Target, the transcription elongation factor from Polyangium: MPEKKTIERARQDQREGKAPSTQAGEFVREEIEHVKEGKHGVKNPKQAIAIALSKARRAGVSVPPPAPGKAKERTRRQAKRDLEKGKKEGPLRKKAA

Starting nanobody binder, with each chain numbered sequentially: EVQLVESGGGLVQPGGSLTLSCAASGFTISDYLMAWYRQAPGKKRELVAGIVLGDVTFYADSVKGRFTISRDNAKNSVYLQMNSLRAEDTAVYYCAAEGFPLYPGGDEDYWGQGTLVTVSS

Predicted complex (target, then binder):
């Protein structure tokens, strides 16, 4: 579950019109911080980034899935599922005016 | 054609400073995890520092507070500022571009040739 400060920072990025990659960067920062504070260390940064992107999408950040051919279809489907959940339930989802 | 070219290595005294540069061509660095690795003689290659989307940085515990990674997307270049150098920092330093499958950069990893840093009194 993302920390409240991460959601707040991403929401501020969103209000300022910053790109989805900047918004997702807040989640990457949190995940890297968790790895540093936990028992794992920074030994697998790609895994930490993958977890962070899934969390960002589920929160409603519109990070596009990998392009066809750039990732296995299972991975692309997971990214799409995360995006759909984020649109439906995410705290950062775009709301009707 | 993809290329990573490191520069800035050399001989420095303990407590000294160096700046390593890595110029990339053939791809856009903002799409990748850009990282510095090092390998000392007889040791396994280890991650030193990385920079990724949103300019998020991370460091090995052994260099935290002494080394700073940065990038200049306009110059398509990554830098490693190394301060308070110690003998144990002696190694060949490699610039790397690492793709990740959940982001547009793709699966391919690219590596530079390495630049030698020697910290000796």
């Amino acid at each position: 579950m993302p920390e409240k400060k991460t959601i707040e920072r991403a929401r501020q990025d969103q209000r300022e019109g910053k790109a989805p990659s900047t918004q997702a960067g807040e989640f990457v920062r949190e995940e890297i911080e968790h790895v540093k504070e936990g028992k794992h260390g920074v030994k697998n940064p790609k895994q930490a980034i993958a977890i962070a992107l899934s969390k960002a999408r589920r929160a409603g950040v519109s990070v596009p899935p990998p392009a066809p051919g750039k990732a296995k279809e299972r991975t692309r489907r997971q990214a799409k599922r995360d995006l759909e959940k984020g649109k439906k339930e995410g705290p950062l989802r775009k709301k009707a005016a | 054609e993809v290329q990573l070219v490191e520069s800035g290595g050399g001989l420095v005294q303990p407590g000294g400073s160096l700046t390593l540069s890595c110029a990339a061509s053939g791809f856009t660095i903002s799409d990748y995890l850009m990282a510095w690795y090092r390998q000392a003689p007889g040791k396994k290659r280890e991650l030193v520092a990385g920079i990724v989307l949103g300019d998020v940085t991370f460091y090995a515990d052994s260099v935290k507070g002494r080394f700073t990674i940065s990038r200049d997307n306009a110059k398509n270049s990554v830098y490693l500022q190394m301060n308070s150098l110690r003998a144990e920092d002696t190694a060949v330093y490699y610039c790397a571009a690492e793709g990740f499958p959940l982001y547009p950069g793709g699966d391919e990893d690219y590596w530079g040739q390495g630049t030698l840093v020697t910290v000796s009194s």

All structures and binding outcomes described here are computed predictions, not measurements.

## Trial 1: position 33

The binder changes from L to V at position 33 in CDR1, where leucine lightly contacts target P45, K46 and I49. In the model, this appears to weaken binding, and the starting sequence remains the working design. The variant cannot be placed reliably; valine may be too short to reach this patch.

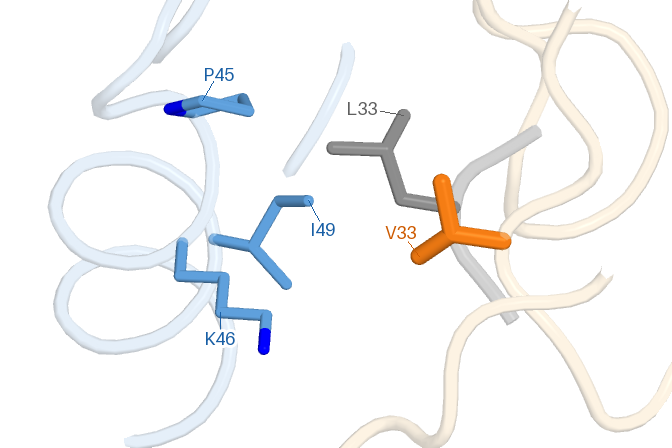
L to V at position 33 beside target P45, K46 and I49, with the old side chain gray, the new one orange and target residues blue. Throughout, dashed lines are the polar contacts of just the one model drawn; a bond that most other predictions lack is treated as absent in the text.

## Trial 2: position 56

V to T at position 56 alters a CDR2 residue resting against target G25, V28 and R29. Predicted binding decreases, so valine stays. No dependable pose emerges, but since threonine is similar in size, partial burial of its hydroxyl is a plausible cost.

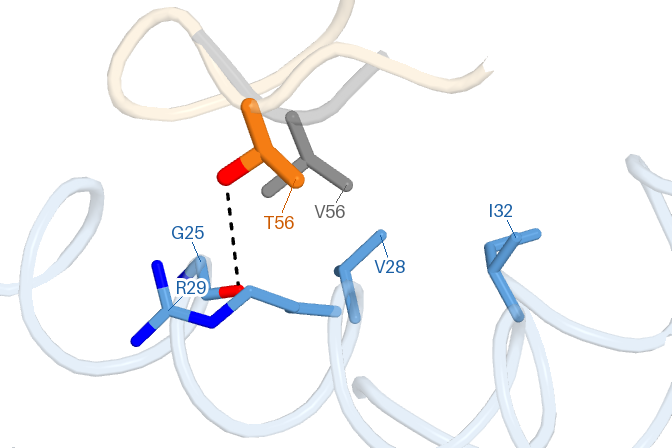
V to T at position 56, with target G25, V28, R29 and I32.

## Trial 3: position 33

L to R at position 33 replaces the leucine bordering target P45, K46 and I49. The computed verdict is an impaired binder, and the change is dropped. Its placement is uncertain, though arginine may be repelled by target K46.

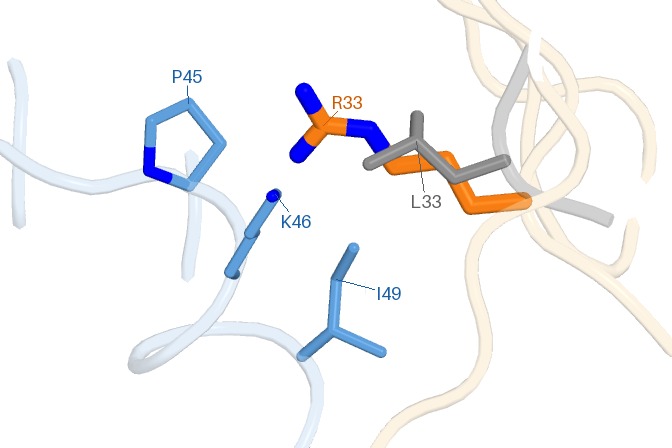
L to R at position 33, with target P45, K46 and I49.

## Trial 4: positions 98 and 102

In CDR3, E to D at position 98 accompanies L to G at position 102. Binder E98 lies against target K46, while L102 contacts target A50 and T75 and hydrogen-bonds through its backbone to R57. The model expects essentially unaltered binding, and neither change is kept. D98 only grazes K46, and G102 retains just the backbone bond, suggesting that the leucine side chain is dispensable.

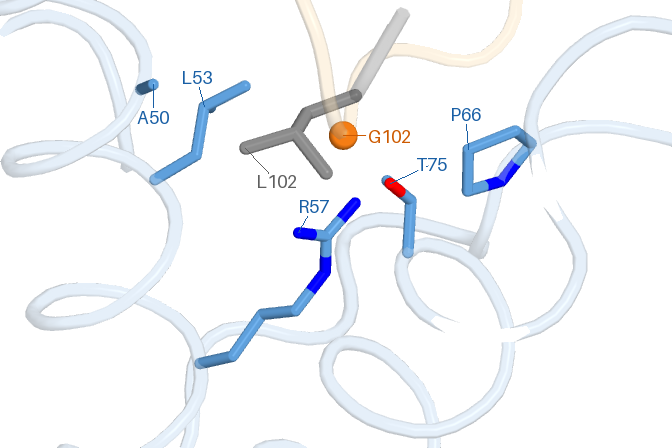
L to G at position 102, with target A50, R57 and T75.

## Trial 5: position 107

D to E at position 107 lengthens a CDR3 residue that brushes target K70. Predicted affinity holds roughly steady, and aspartate stays. E107 forms a backbone-to-backbone hydrogen bond with K70; the conserved negative charge may explain the similar result.

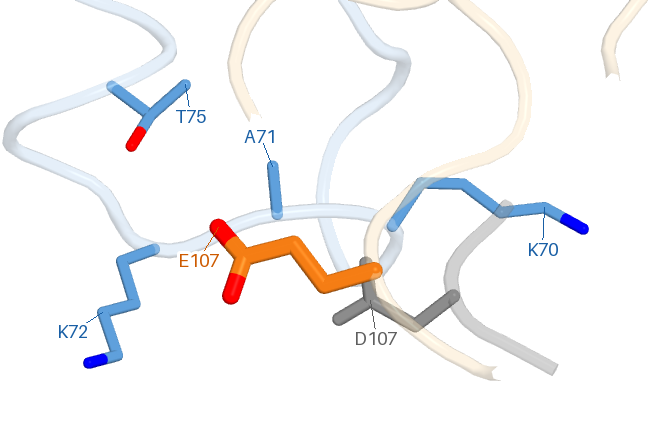
D to E at position 107, with target K70, A71 and K72.

## Trial 6: positions 99 and 102

G to A at position 99 joins L to F at position 102. The old residues' backbones bond to target K46 and R57, respectively, and the leucine meets target A50 and T75. The modelled binder appears no better or worse, so neither change is adopted. Both bonds persist and F102 also reaches target L53, suggesting that extra bulk here adds little.

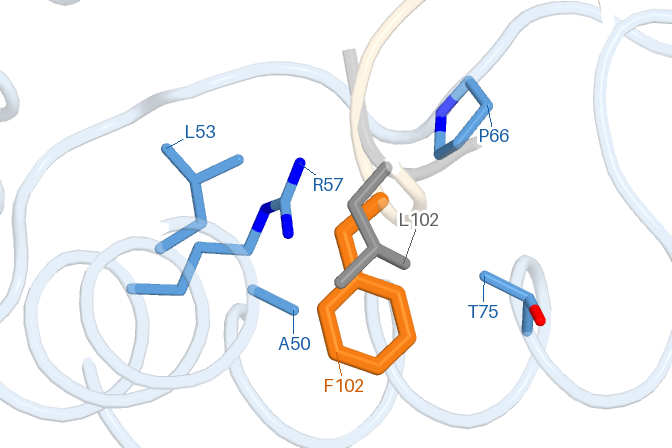
L to F at position 102, with target A50, L53, R57 and T75.

## Trial 7: position 104

P to M at position 104 replaces a CDR3 proline with no consistent target contact. Predicted binding increases, and this variant becomes the working design. M104 skims target P65 and K70, while binder P101 gains contact with target A50. Removing the proline constraint may let the loop settle more closely.

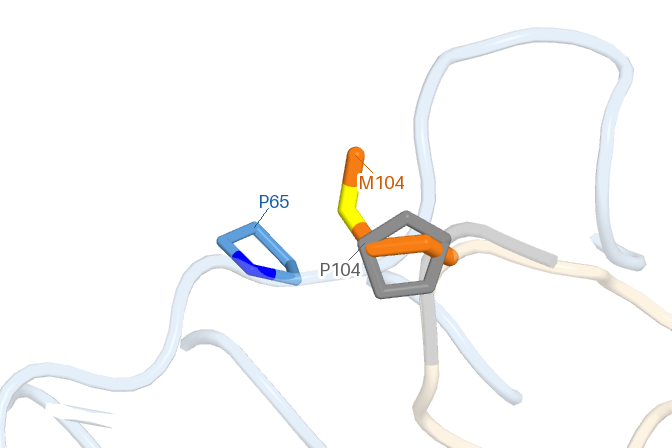
P to M at position 104, with target P65.

## Trial 8: positions 106 and 107

G to R at position 106 and D to L at position 107 alter two residues in marginal contact with target K70. The prediction is a severely impaired binder, and both are discarded. No reliable pose results. The more positive loop may be repelled by nearby target lysines, although the two changes cannot be separated.

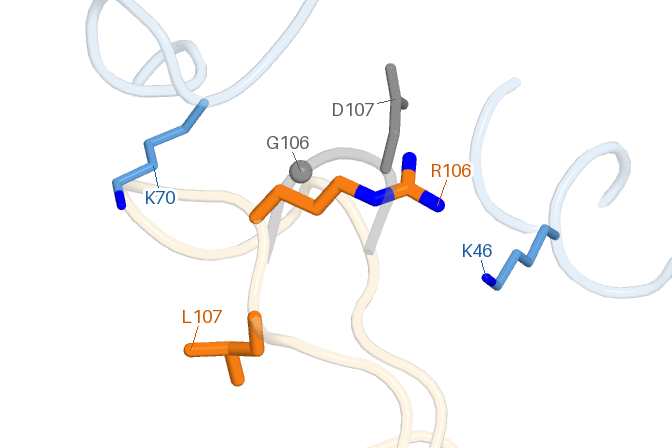
G to R at position 106 and D to L at position 107, with target K46 and K70.

## Trial 9: position 33

L to W at position 33 enlarges a residue now resting on target P45. The model expects diminished binding, so leucine stays. W33 contacts target P45 and I49, but binder F58 loses target I32 and V42, and binder K64 moves away from target K36. The bulky ring may displace the neighboring binder surface.

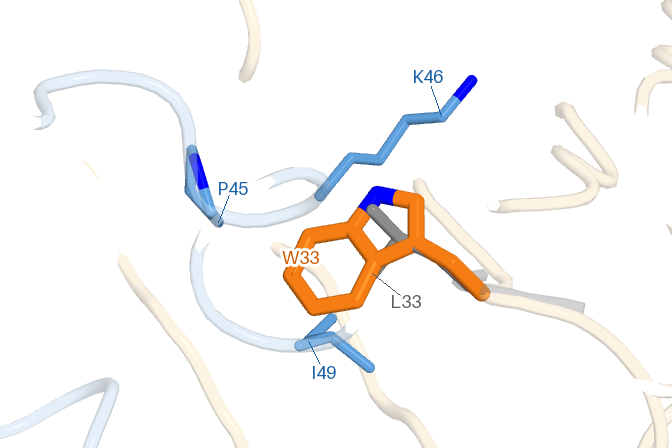
L to W at position 33, with target P45, K46 and I49.

## Trial 10: positions 58 and 102

F to L at position 58 accompanies L to G at position 102. Binder F58, in CDR2, contacts target I32, V42 and P45; L102 contacts target A50, T75, Q78 and A79 and bonds to R57. Predicted affinity rises, and both changes enter the working design. L58 only brushes I32 and P45, while G102 keeps the backbone bond to R57. These reduced contacts do not explain the gain, and neither change can be credited alone.

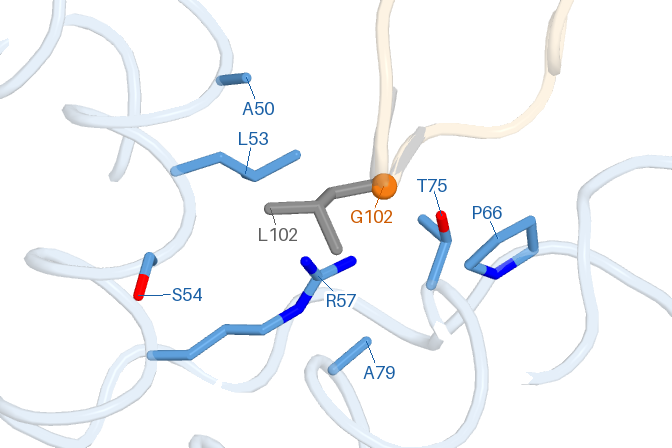
L to G at position 102, with target A50, R57, T75 and A79.

## Trial 11: positions 33 and 100

L to M at position 33 joins F to P at position 100. Both old residues lie against target I49, and the phenylalanine also meets target K46. In the model, the pair appears to strengthen binding, and both are carried forward.

M33 contacts target P45, while P100 retains K46 and I49. Binder L53 and L58 gain packing against target A24 and P45, respectively. Binder Y103 trades target L53 and V63 for I49, and binder G99 loses its bond to K46. Flexible methionine may fit better, or proline may favorably constrain CDR3.

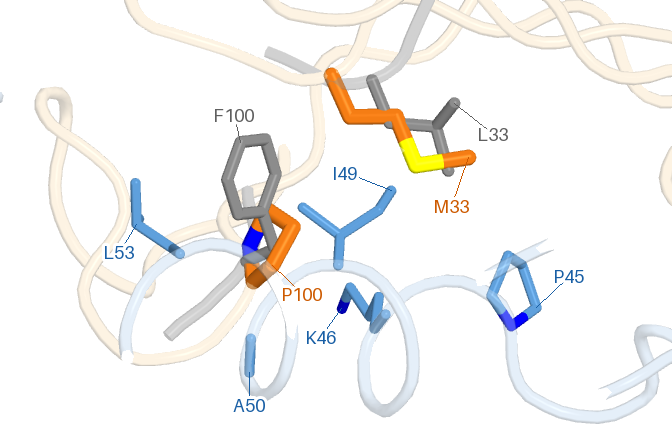
F to P at position 100 and L to M at position 33, with target P45, K46 and I49.

## Trial 12: positions 53 and 103

L to I at position 53 is paired with Y to E at position 103. Binder L53 covers target S21, A24 and V28, and Y103 meets target I49. Computed binding decreases sharply, and the pair is rejected. The pose is unresolved; a charge beside nonpolar I49 or isoleucine's different branching could be responsible.

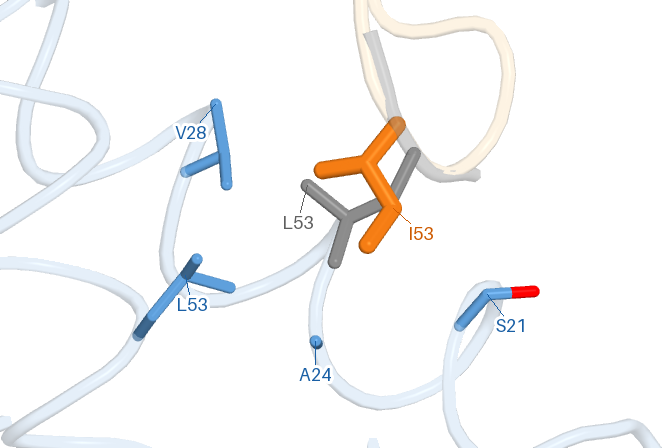
L to I at binder position 53, with target S21, A24 and V28.

## Trial 13: positions 54 and 99

G to R at position 54 accompanies G to D at position 99. Binder G54 shares a backbone hydrogen bond with target S21, and G99 grazes target K46. The modelled verdict is a much poorer binder, so both glycines stay.

R54 loses the bond and merely skims target T22, while D99 remains marginal to K46. Binder V56 loses target R29, M104 loses target V63, and Y103 shifts from target I49 to target L53. Either added side chain may distort its loop.

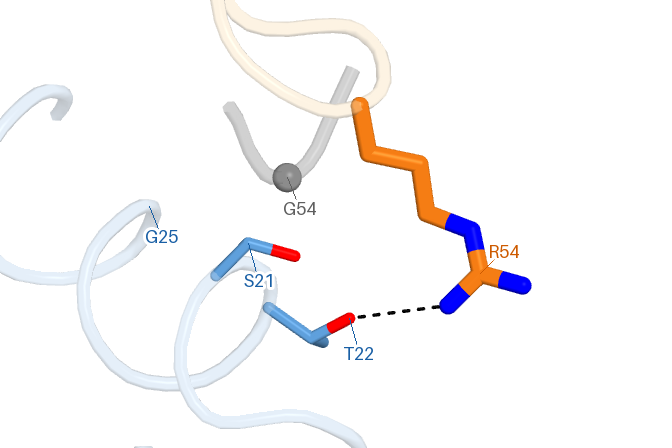
G to R at position 54, with target S21, T22 and G25.

## Trial 14: positions 29 and 102

I to V at position 29 joins G to F at position 102. Binder I29 has no persistent target contact, while G102 bonds through its backbone to target R57. The model expects greatly diminished binding, and neither change is kept. The complex is too uncertain to show why. Phenylalanine is tolerated in trial 6, so the since-altered loop may no longer accommodate it, or valine may disturb CDR1.

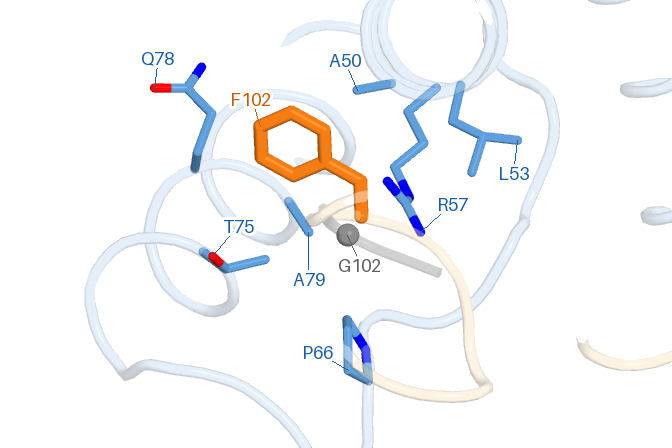
G to F at position 102, with target A50, L53, R57 and T75.

## Trial 15: position 107

D to K at position 107 reverses the charge of a residue that now contacts target A71 and hydrogen-bonds to the backbones of K70 and K72. Predicted affinity falls steeply, and aspartate stays. No trustworthy pose is available, but repulsion from these lysines would fit both this result and the tolerance of glutamate.

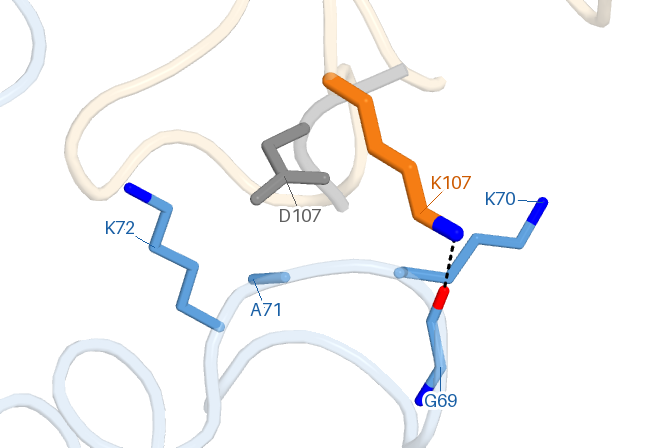
D to K at position 107, with target K70, A71 and K72.

## Trial 16: positions 56 and 100

V to W at position 56 accompanies P to H at position 100. The valine sits against target G25, V28 and R29, and the proline against target K46 and I49. The modelled variant appears to bind far more weakly and is discarded. It cannot be positioned with confidence; tryptophan may crowd the target helix, or histidine may loosen CDR3.

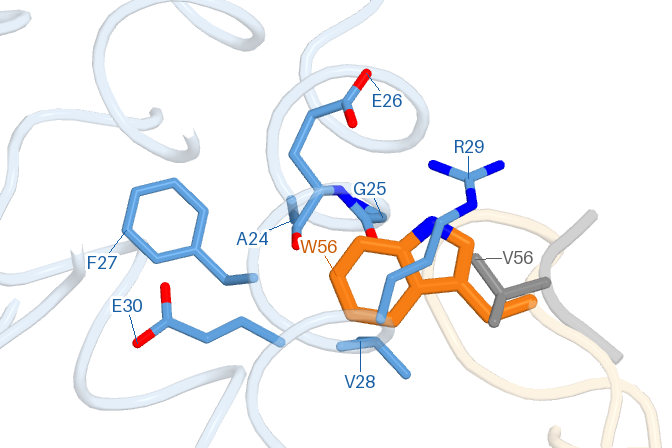
V to W at position 56, laid onto the earlier design's pose, with target G25, V28 and R29.

## What the predictions favor

The best design overall comes from trial 11: EVQLVESGGGLVQPGGSLTLSCAASGFTISDYMMAWYRQAPGKKRELVAGIVLGDVTLYADSVKGRFTISRDNAKNSVYLQMNSLRAEDTAVYYCAAEGPPGYMGGDEDYWGQGTLVTVSS

It carries M33, L58, P100, G102 and M104 and is predicted to bind far better than the start, with moderate confidence in its interface.

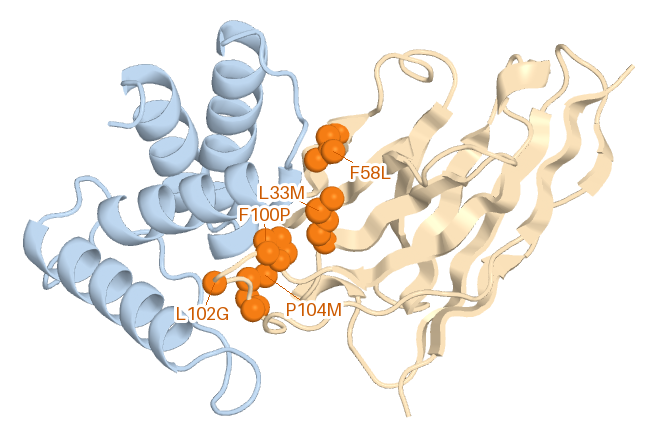
The final complex, with the target pale blue, the binder pale orange and side chains that differ from the start as orange spheres.

The predictions favor modest nonpolar side chains against the target's helices. Binder L53 and V56 cover the surface around target V28, while binder M33 and L58 meet target P45. Binder V52, P100 and the larger Y103 gather around target I49, with binder P101 on target A50 and M104 on target V63. Of the retained changes, only methionine at 104 shows its predicted benefit in isolation.

Backbone bonds and acidic residues complete the modelled interface. Binder G54 and G102 bond to target S21 and R57, respectively, and glycine is the safest choice at both. Binder E98 and D109 form salt bridges with target K46, and an acidic residue at binder position 107 suits the target's K70–K72 loop.

The predictions disfavor valine, arginine or tryptophan at binder position 33, threonine at 56 and especially lysine at 107. Paired changes also suggest, less conclusively, avoiding bulk at 54 and 56, negative charge at 99 and 103, and positive charge at 106.